Student: The target is a bacterial ACP phosphodiesterase, with this sequence: MNFLGHARLSLAGSDNFLFGNLIADGVRGSDLSDWSPEVEAGIRFHRRCDAVIDAHPETRWLLTQVPPSSRRVAGIALDMIWDHLLAAEMHDDDIERLYRLLAREEVPSRLSSLIEWIQVRDALRRYRELEFTLATIASIGERMTARRRLRQTSDTCQTSDTCKPSDSRNGRHTHRVGSLDAGANPLADMTPWLADNRAMLEDSFARLWPDMLALRQPPAI

The starting minibinder is: VSFFDANFAFSIYASYMERELERILRENGGDPAARRVYRAFLKFVDNGMNEDYFDEFEDLYDELV

Co-folded model of the target and the binder:
């Protein structure tokens, strides 16, 4: 799960707890003493939620069901599908609260481009649109593949002493052509599978989401 | 093509991969190959998501299977 999943588990918290939860992916390491106690608690709660969902039997089972060629990156797509399923249930006042928190100056610089994109595209609302969610997944994959295409083009003459084309017998040529070709986009390739398996994904989410809801704090009154 | 910049895509990817690599290290503790992959990943992230470090990390990760 991404912004909406993590937010949904933290909406009853203070603004600082929710802020810490939203920015946690931009914060590294176990020393969080530069953050306020409530922001730190939000960051730690985000990390706990990720540990629980990643280890969840439904998540592990779904990773066996995805196209094998996409399995390495499938978790990115699953996280976004969960946000898609939650987006229709998000109240507008809660979305506006998230946008206000994401506009804070304390947001880690590592997240700036992602947060700007989310705000400009109104992604927290548009995730309710399956086509927007699938297009976003495919676009992430395209940026990844564009890097490989540029690298493979520049390597054609510089990977060998003799500048010979594609002789794989010599010195274990480590070019990635054999496992992922220059045109491969495993995230975009996964998008038809996500659309075709919507009902299975909804059923799996219905089984895992109560276990995520059970993580919520604060305690009952 | 029309993303704000490449850092949007790398940001989502890096967040997921960091979680996944930490899991792999926990499950395969002491494996030098898994440690090399994780160090290459941190080098990529810690150097402004530099493209050459991304390529190095990806090559090592593909070998880890």

Tutor: All the structures and binding effects here come from computation, not measurement.

Student: I only have budget for edits that improve binding. Does the binder edit Asn7→Lys qualify?

Tutor: It qualifies; predicted binding goes up. Both side chains, on the binder's first helix, only graze target Ser113. Binder Val45 newly meets target Arg110, but the contacts offer no clear explanation. Lys7 joins the parent sequence, the best design so far.

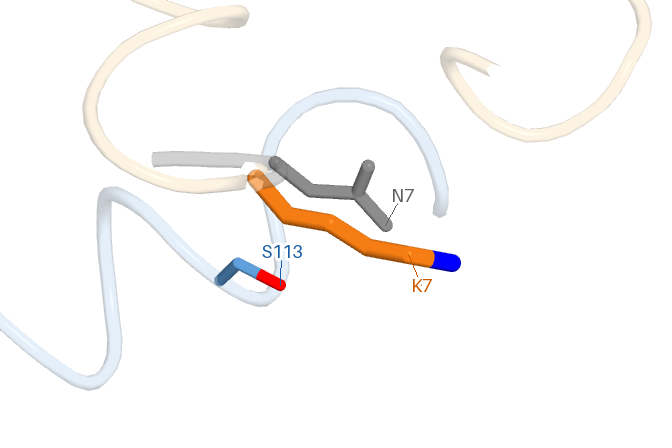
Asn7→Lys near target Ser113, with the old side chain gray, the new one orange and target residues blue. Each close-up shows one of several predicted models, with close polar atoms joined by dashes; the text counts only contacts that most of the models share.

Student: What's the effect of Phe4→Leu with Phe10→Tyr?

Tutor: Positive, as predicted. In the parent sequence Phe4 has no lasting contact, whereas Leu4 nestles against target Ser113, Glu116 and Trp117. Tyr10 keeps phenylalanine's contact with target Met144 and adds Arg143. Either edit could be responsible, and both carry forward.

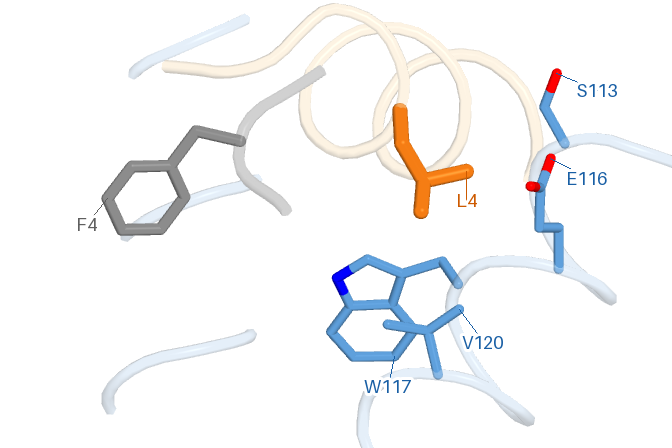
Phe4→Leu, with the old binder laid onto the new pose, by target Ser113, Glu116, Trp117 and Val120.

Student: What consequence does Leu64→Ala have for binding?

Tutor: Essentially none is predicted. Neither side chain, on the binder's third helix, engages the target. Binder Tyr10 and Glu51 lose contact with target Arg143, apparently at little cost. The parent sequence stands.

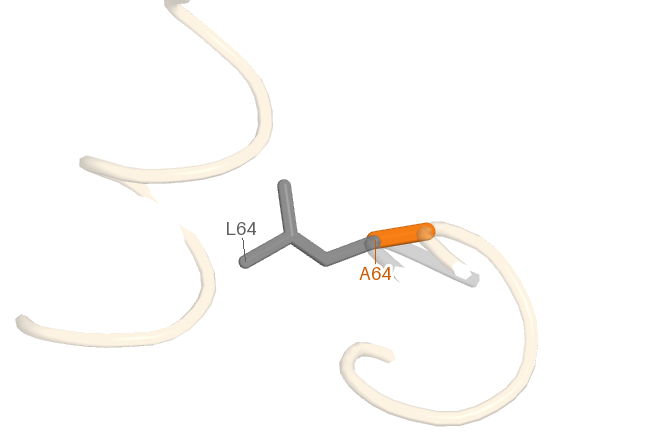
Leu64→Ala, with no target residue near enough to draw.

Student: Could you help me understand how Leu4→Ser with Tyr10→Ala affects recognition?

Tutor: Predicted recognition suffers. Ser4 gives up leucine's contacts with target Ser113, Glu116 and Trp117, and Ala10 gives up tyrosine's with Arg143 and Met144. Binder Phe8 also leaves target Ile140, and binder Arg23 nears the like-charged target Arg60. Lost packing is a plausible cause, though the edits can't be separated.

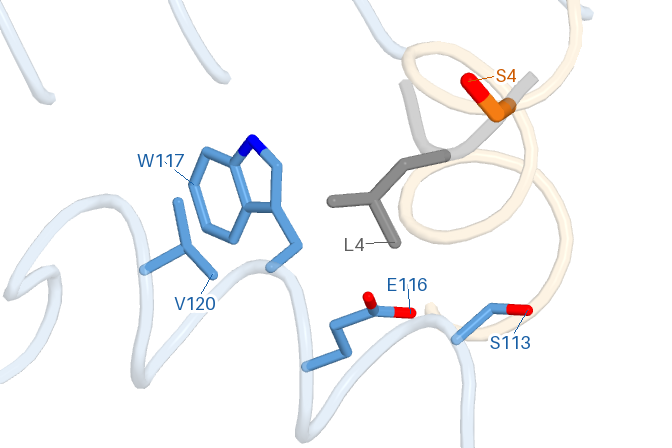
Leu4→Ser beside target Ser113, Glu116, Trp117 and Val120.

Student: Does Tyr13→Thr earn a place in my budget?

Tutor: It doesn't; predicted binding drops sharply. Tyr13, on the first helix, lies against target Ile76 and Met144, while threonine reaches only Met144. A short, branched side chain probably underfills this hydrophobic patch, and it suits a helix less well.

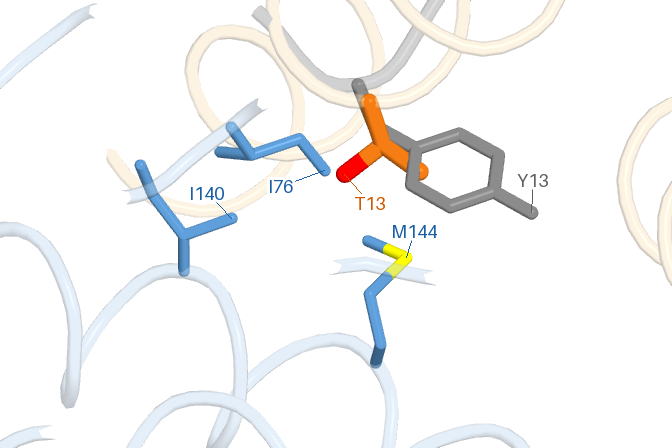
Tyr13→Thr with target Ile76, Ile140 and Met144.

Student: What's the effect of Leu4→His?

Tutor: Neutral, by prediction. Histidine only brushes target Ser113 and Glu116 and loses Trp117, while binder Phe8 loses target Ile140. Leucine's snug fit therefore seems dispensable, although Leu4 stays in the parent sequence.

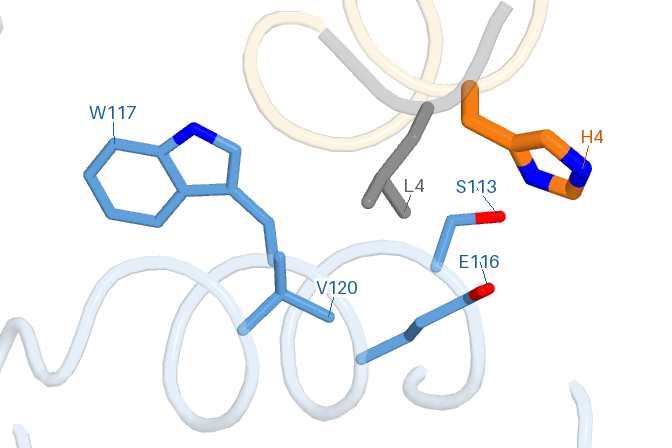
Leu4→His near target Ser113, Glu116, Trp117 and Val120.

Student: What happens to binding with Glu18→Tyr and Phe54→Tyr together?

Tutor: It is expected to become much weaker. Glu18, on the first helix, forms salt bridges with target Arg28 and Arg110; uncharged tyrosine merely rests against Arg28. On the third helix, Tyr54 keeps target Met144 and adds Arg147, and elsewhere binder Asp46 picks up target Arg110. Losing the glutamate's charge is the likelier cause, but this pair can't establish that.

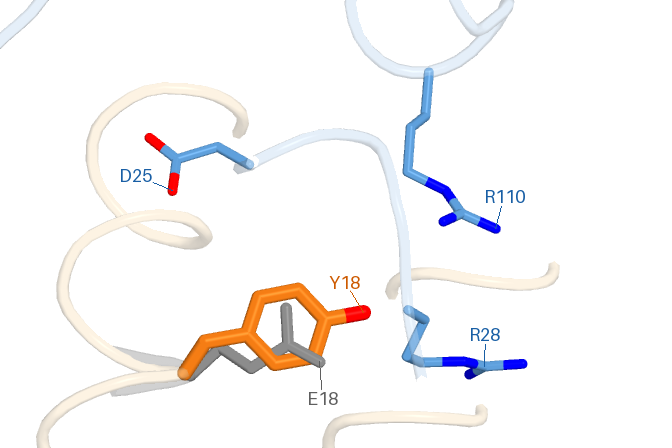
Glu18→Tyr among target Asp25, Arg28 and Arg110.

Student: I wonder how Arg19→Ala with Val65→Thr affects recognition.

Tutor: It suffers badly in the prediction. Arg19, on the first helix, forms salt bridges with target Asp50, Asp54 and Asp79, and alanine reaches none of them. At the binder's tip, Thr65 grazes target Arg72 where valine had no lasting contact. Binder Glu51 also loses its bridge to target Arg147. I suspect mainly the acidic cluster's loss of a positive partner, though the edits come together.

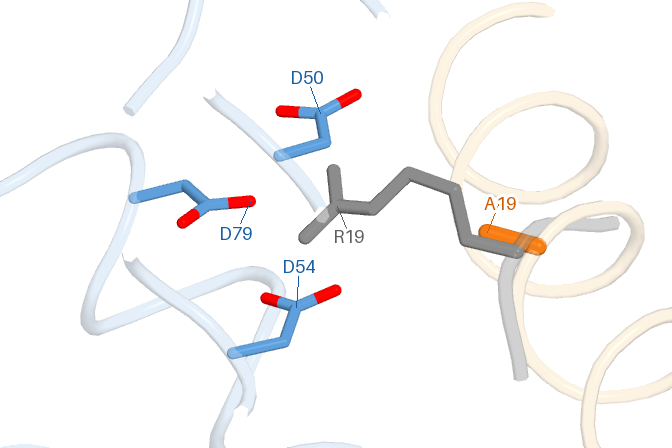
Arg19→Ala facing target Asp50, Asp54 and Asp79.

Student: Would Ala6→Val with Arg19→His qualify for my budget?

Tutor: No; computed binding goes down. Ala6, on the first helix, sits against target Arg143, which valine scarcely contacts. His19 hydrogen-bonds to target Asp25 and Asp50, but arginine's salt bridges vanish. Histidine is shorter and mostly uncharged, so it may be a poor substitute, though valine could share the blame.

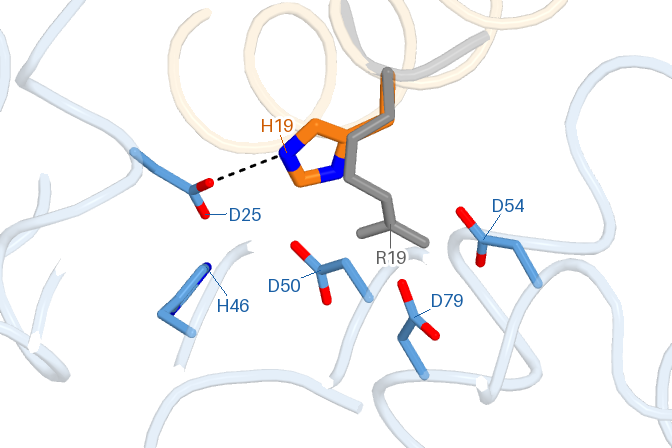
Arg19→His with target Asp25, His46, Asp50, Asp54 and Asp79.

Student: What does Asp62→Val do to binding?

Tutor: Negative, according to the prediction. Asp62, on the third helix, forms a salt bridge with Arg72 in a target loop. Valine has no charge and makes no lasting contact, so the missing bridge probably explains the decline.

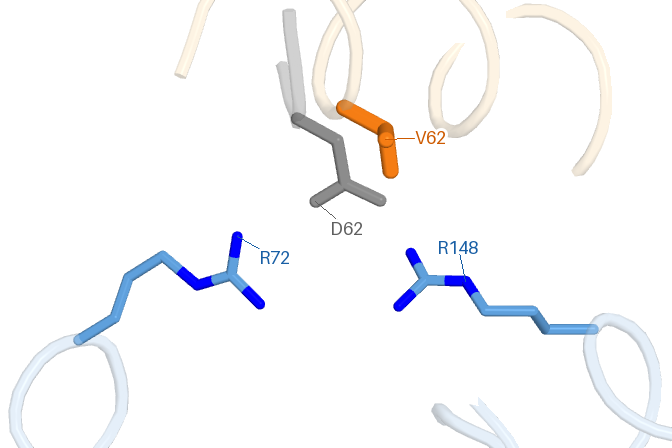
Asp62→Val near target Arg72 and Arg148.

Student: What consequence does Tyr13→Met have?

Tutor: Modelled binding becomes weaker, though less drastically than with threonine. Methionine retains tyrosine's contacts with target Ile76 and Met144, so reaching them isn't enough. A broad, rigid ring may fill the space better than a flexible chain.

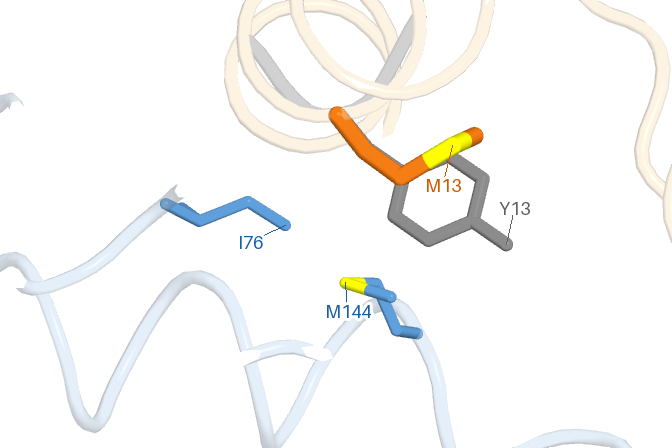
Tyr13→Met against target Ile76 and Met144.

Student: Could you explain how Arg19→Phe affects recognition?

Tutor: Predicted recognition suffers. Phenylalanine lies against target Asp50, Ala51 and Asp54 but forms no salt bridges, and binder Glu20 ends up near the like-charged target Asp54. This edit comes alone and, like the alanine and histidine variants, suggests that the site needs positive charge.

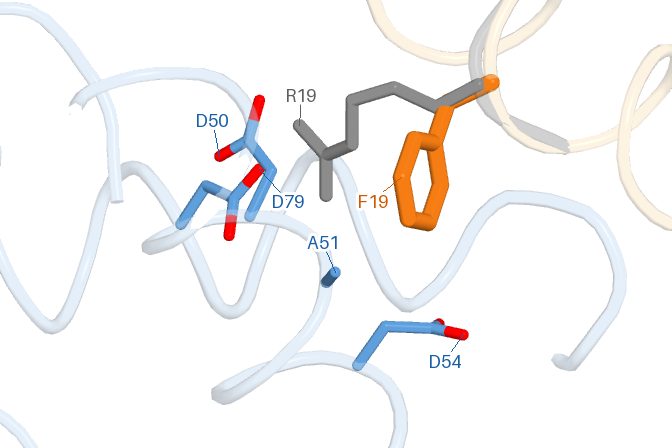
Arg19→Phe beside target Asp50, Ala51, Asp54 and Asp79.

Student: Is Tyr10→Phe with Asp46→Leu worth my budget?

Tutor: It isn't; predicted binding falls. Phe10 loses tyrosine's contacts with target Arg143 and Met144. On the second helix, Leu46 only skims target Arg28, where aspartate made a salt bridge. Binder Ser11 gains a hydrogen bond to the backbone of target Arg110, apparently without compensating. Either edit could account for the loss.

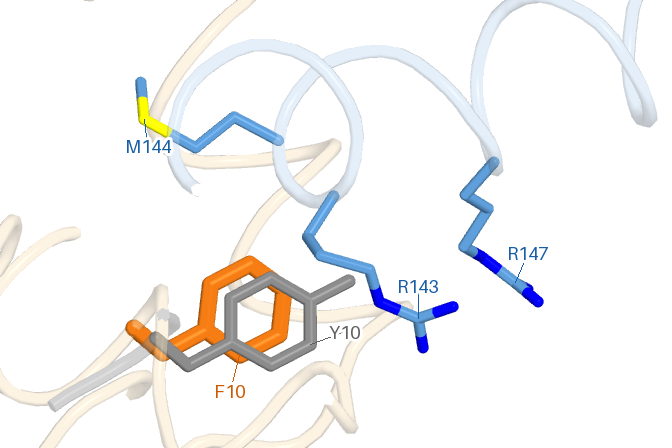
Tyr10→Phe with target Arg143, Met144 and Arg147.

Student: What's the effect of Glu18→Trp, in brief?

Tutor: Strongly negative, as modelled. Tryptophan leans on target Arg28, but the salt bridges to Arg28 and Arg110 disappear. This isolates position 18 and agrees with the tyrosine variant: a bulky ring seems unable to replace an acid between these arginines.

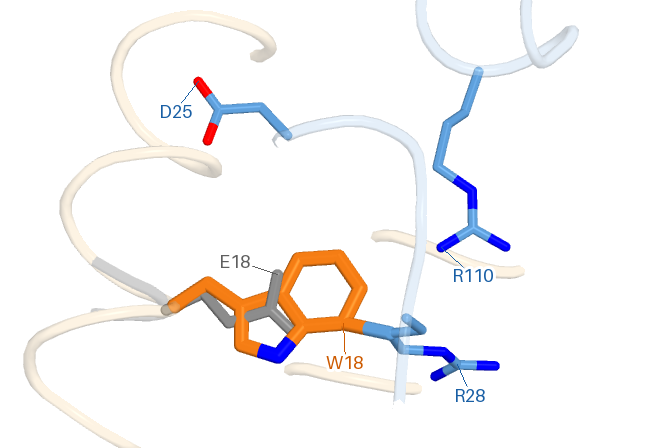
Glu18→Trp among target Asp25, Arg28 and Arg110.

Student: What consequence does Ala6→Gln have for binding?

Tutor: Predicted binding becomes stronger. Glutamine keeps alanine's contact with target Arg143 and adds a hydrogen bond to that residue's backbone. Binder Tyr16 also gains one to the backbone of target Arg72, while binder Tyr10 and Glu51 lose target Arg143. The Tyr16 bond appears in some poorer variants too, so glutamine's own bond is the more plausible reason. Gln6 enters the parent sequence.

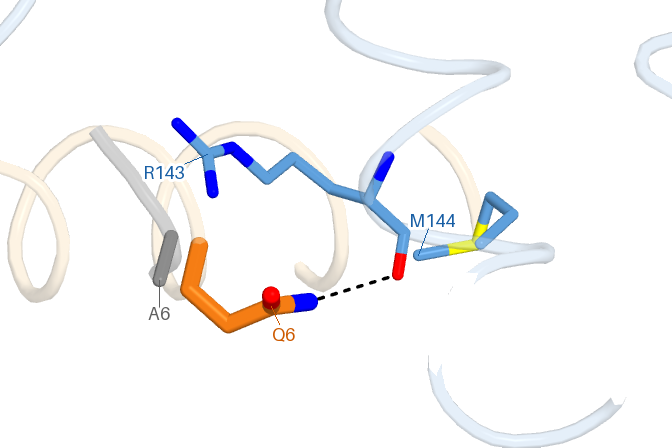
Ala6→Gln beside target Arg143 and Met144.

Student: I wonder what Leu4→Gln with Ala9→Glu does to recognition.

Tutor: It looks essentially the same in the prediction. Gln4 loses leucine's contacts with target Ser113, Glu116 and Trp117. Glu9, also on the first helix, keeps alanine's contacts with target Ile140 and Arg143, adding a salt bridge to Arg143 and a hydrogen bond to Ser139. However, binder Asp5 loses its bonds to target Trp117 and Arg121. Gains and losses may cancel, and neither edit is kept.

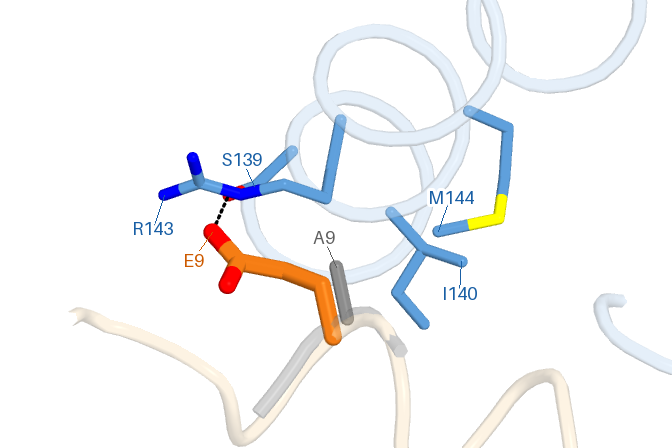
Ala9→Glu with target Ser139, Ile140, Arg143 and Met144.

Student: Which design is best overall?

Tutor: The one carrying Phe4→Leu, Ala6→Gln, Asn7→Lys and Phe10→Tyr. It is predicted to bind far better than the start, with a confidently modelled interface.

Its sequence is: VSFLDQKFAYSIYASYMERELERILRENGGDPAARRVYRAFLKFVDNGMNEDYFDEFEDLYDELV

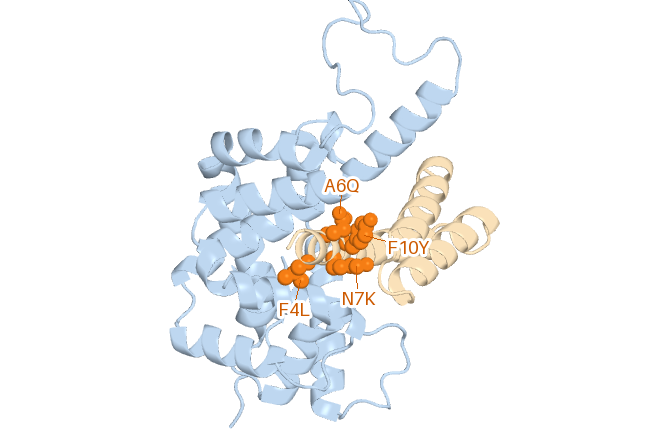
The final complex, with the target pale blue, the binder pale orange and the side chains that differ from the start as orange spheres.

Student: What does this target want from a binder?

Tutor: The predictions favor a first helix that combines hydrophobic packing with well-placed charges. Binder position 13 prefers tyrosine to threonine or methionine at the patch around target Met144. Binder Phe8, Ile12 and Tyr16 add packing against target Leu114, Ile140 and Ile76, though no trial edits them. Position 18 favors an acid facing target Arg110 and Arg28, and position 19 an arginine facing target Asp50, Asp54 and Asp79.

They also favor an acid at binder position 62, part of an acidic third-helix face that meets target Arg72, Arg147, Arg148 and Arg151. Glutamine at 6 suits the backbone of target Arg143, and lysine at 7 helps for unclear reasons. Tyr10 and Asp46 look worth keeping, though neither is edited alone, while positions 4 and 64 tolerate some change.

Above all, the predictions argue against shrinking Tyr13 or trading the charges at binder positions 18, 19 and 62 for uncharged side chains, even large ones that still touch the target.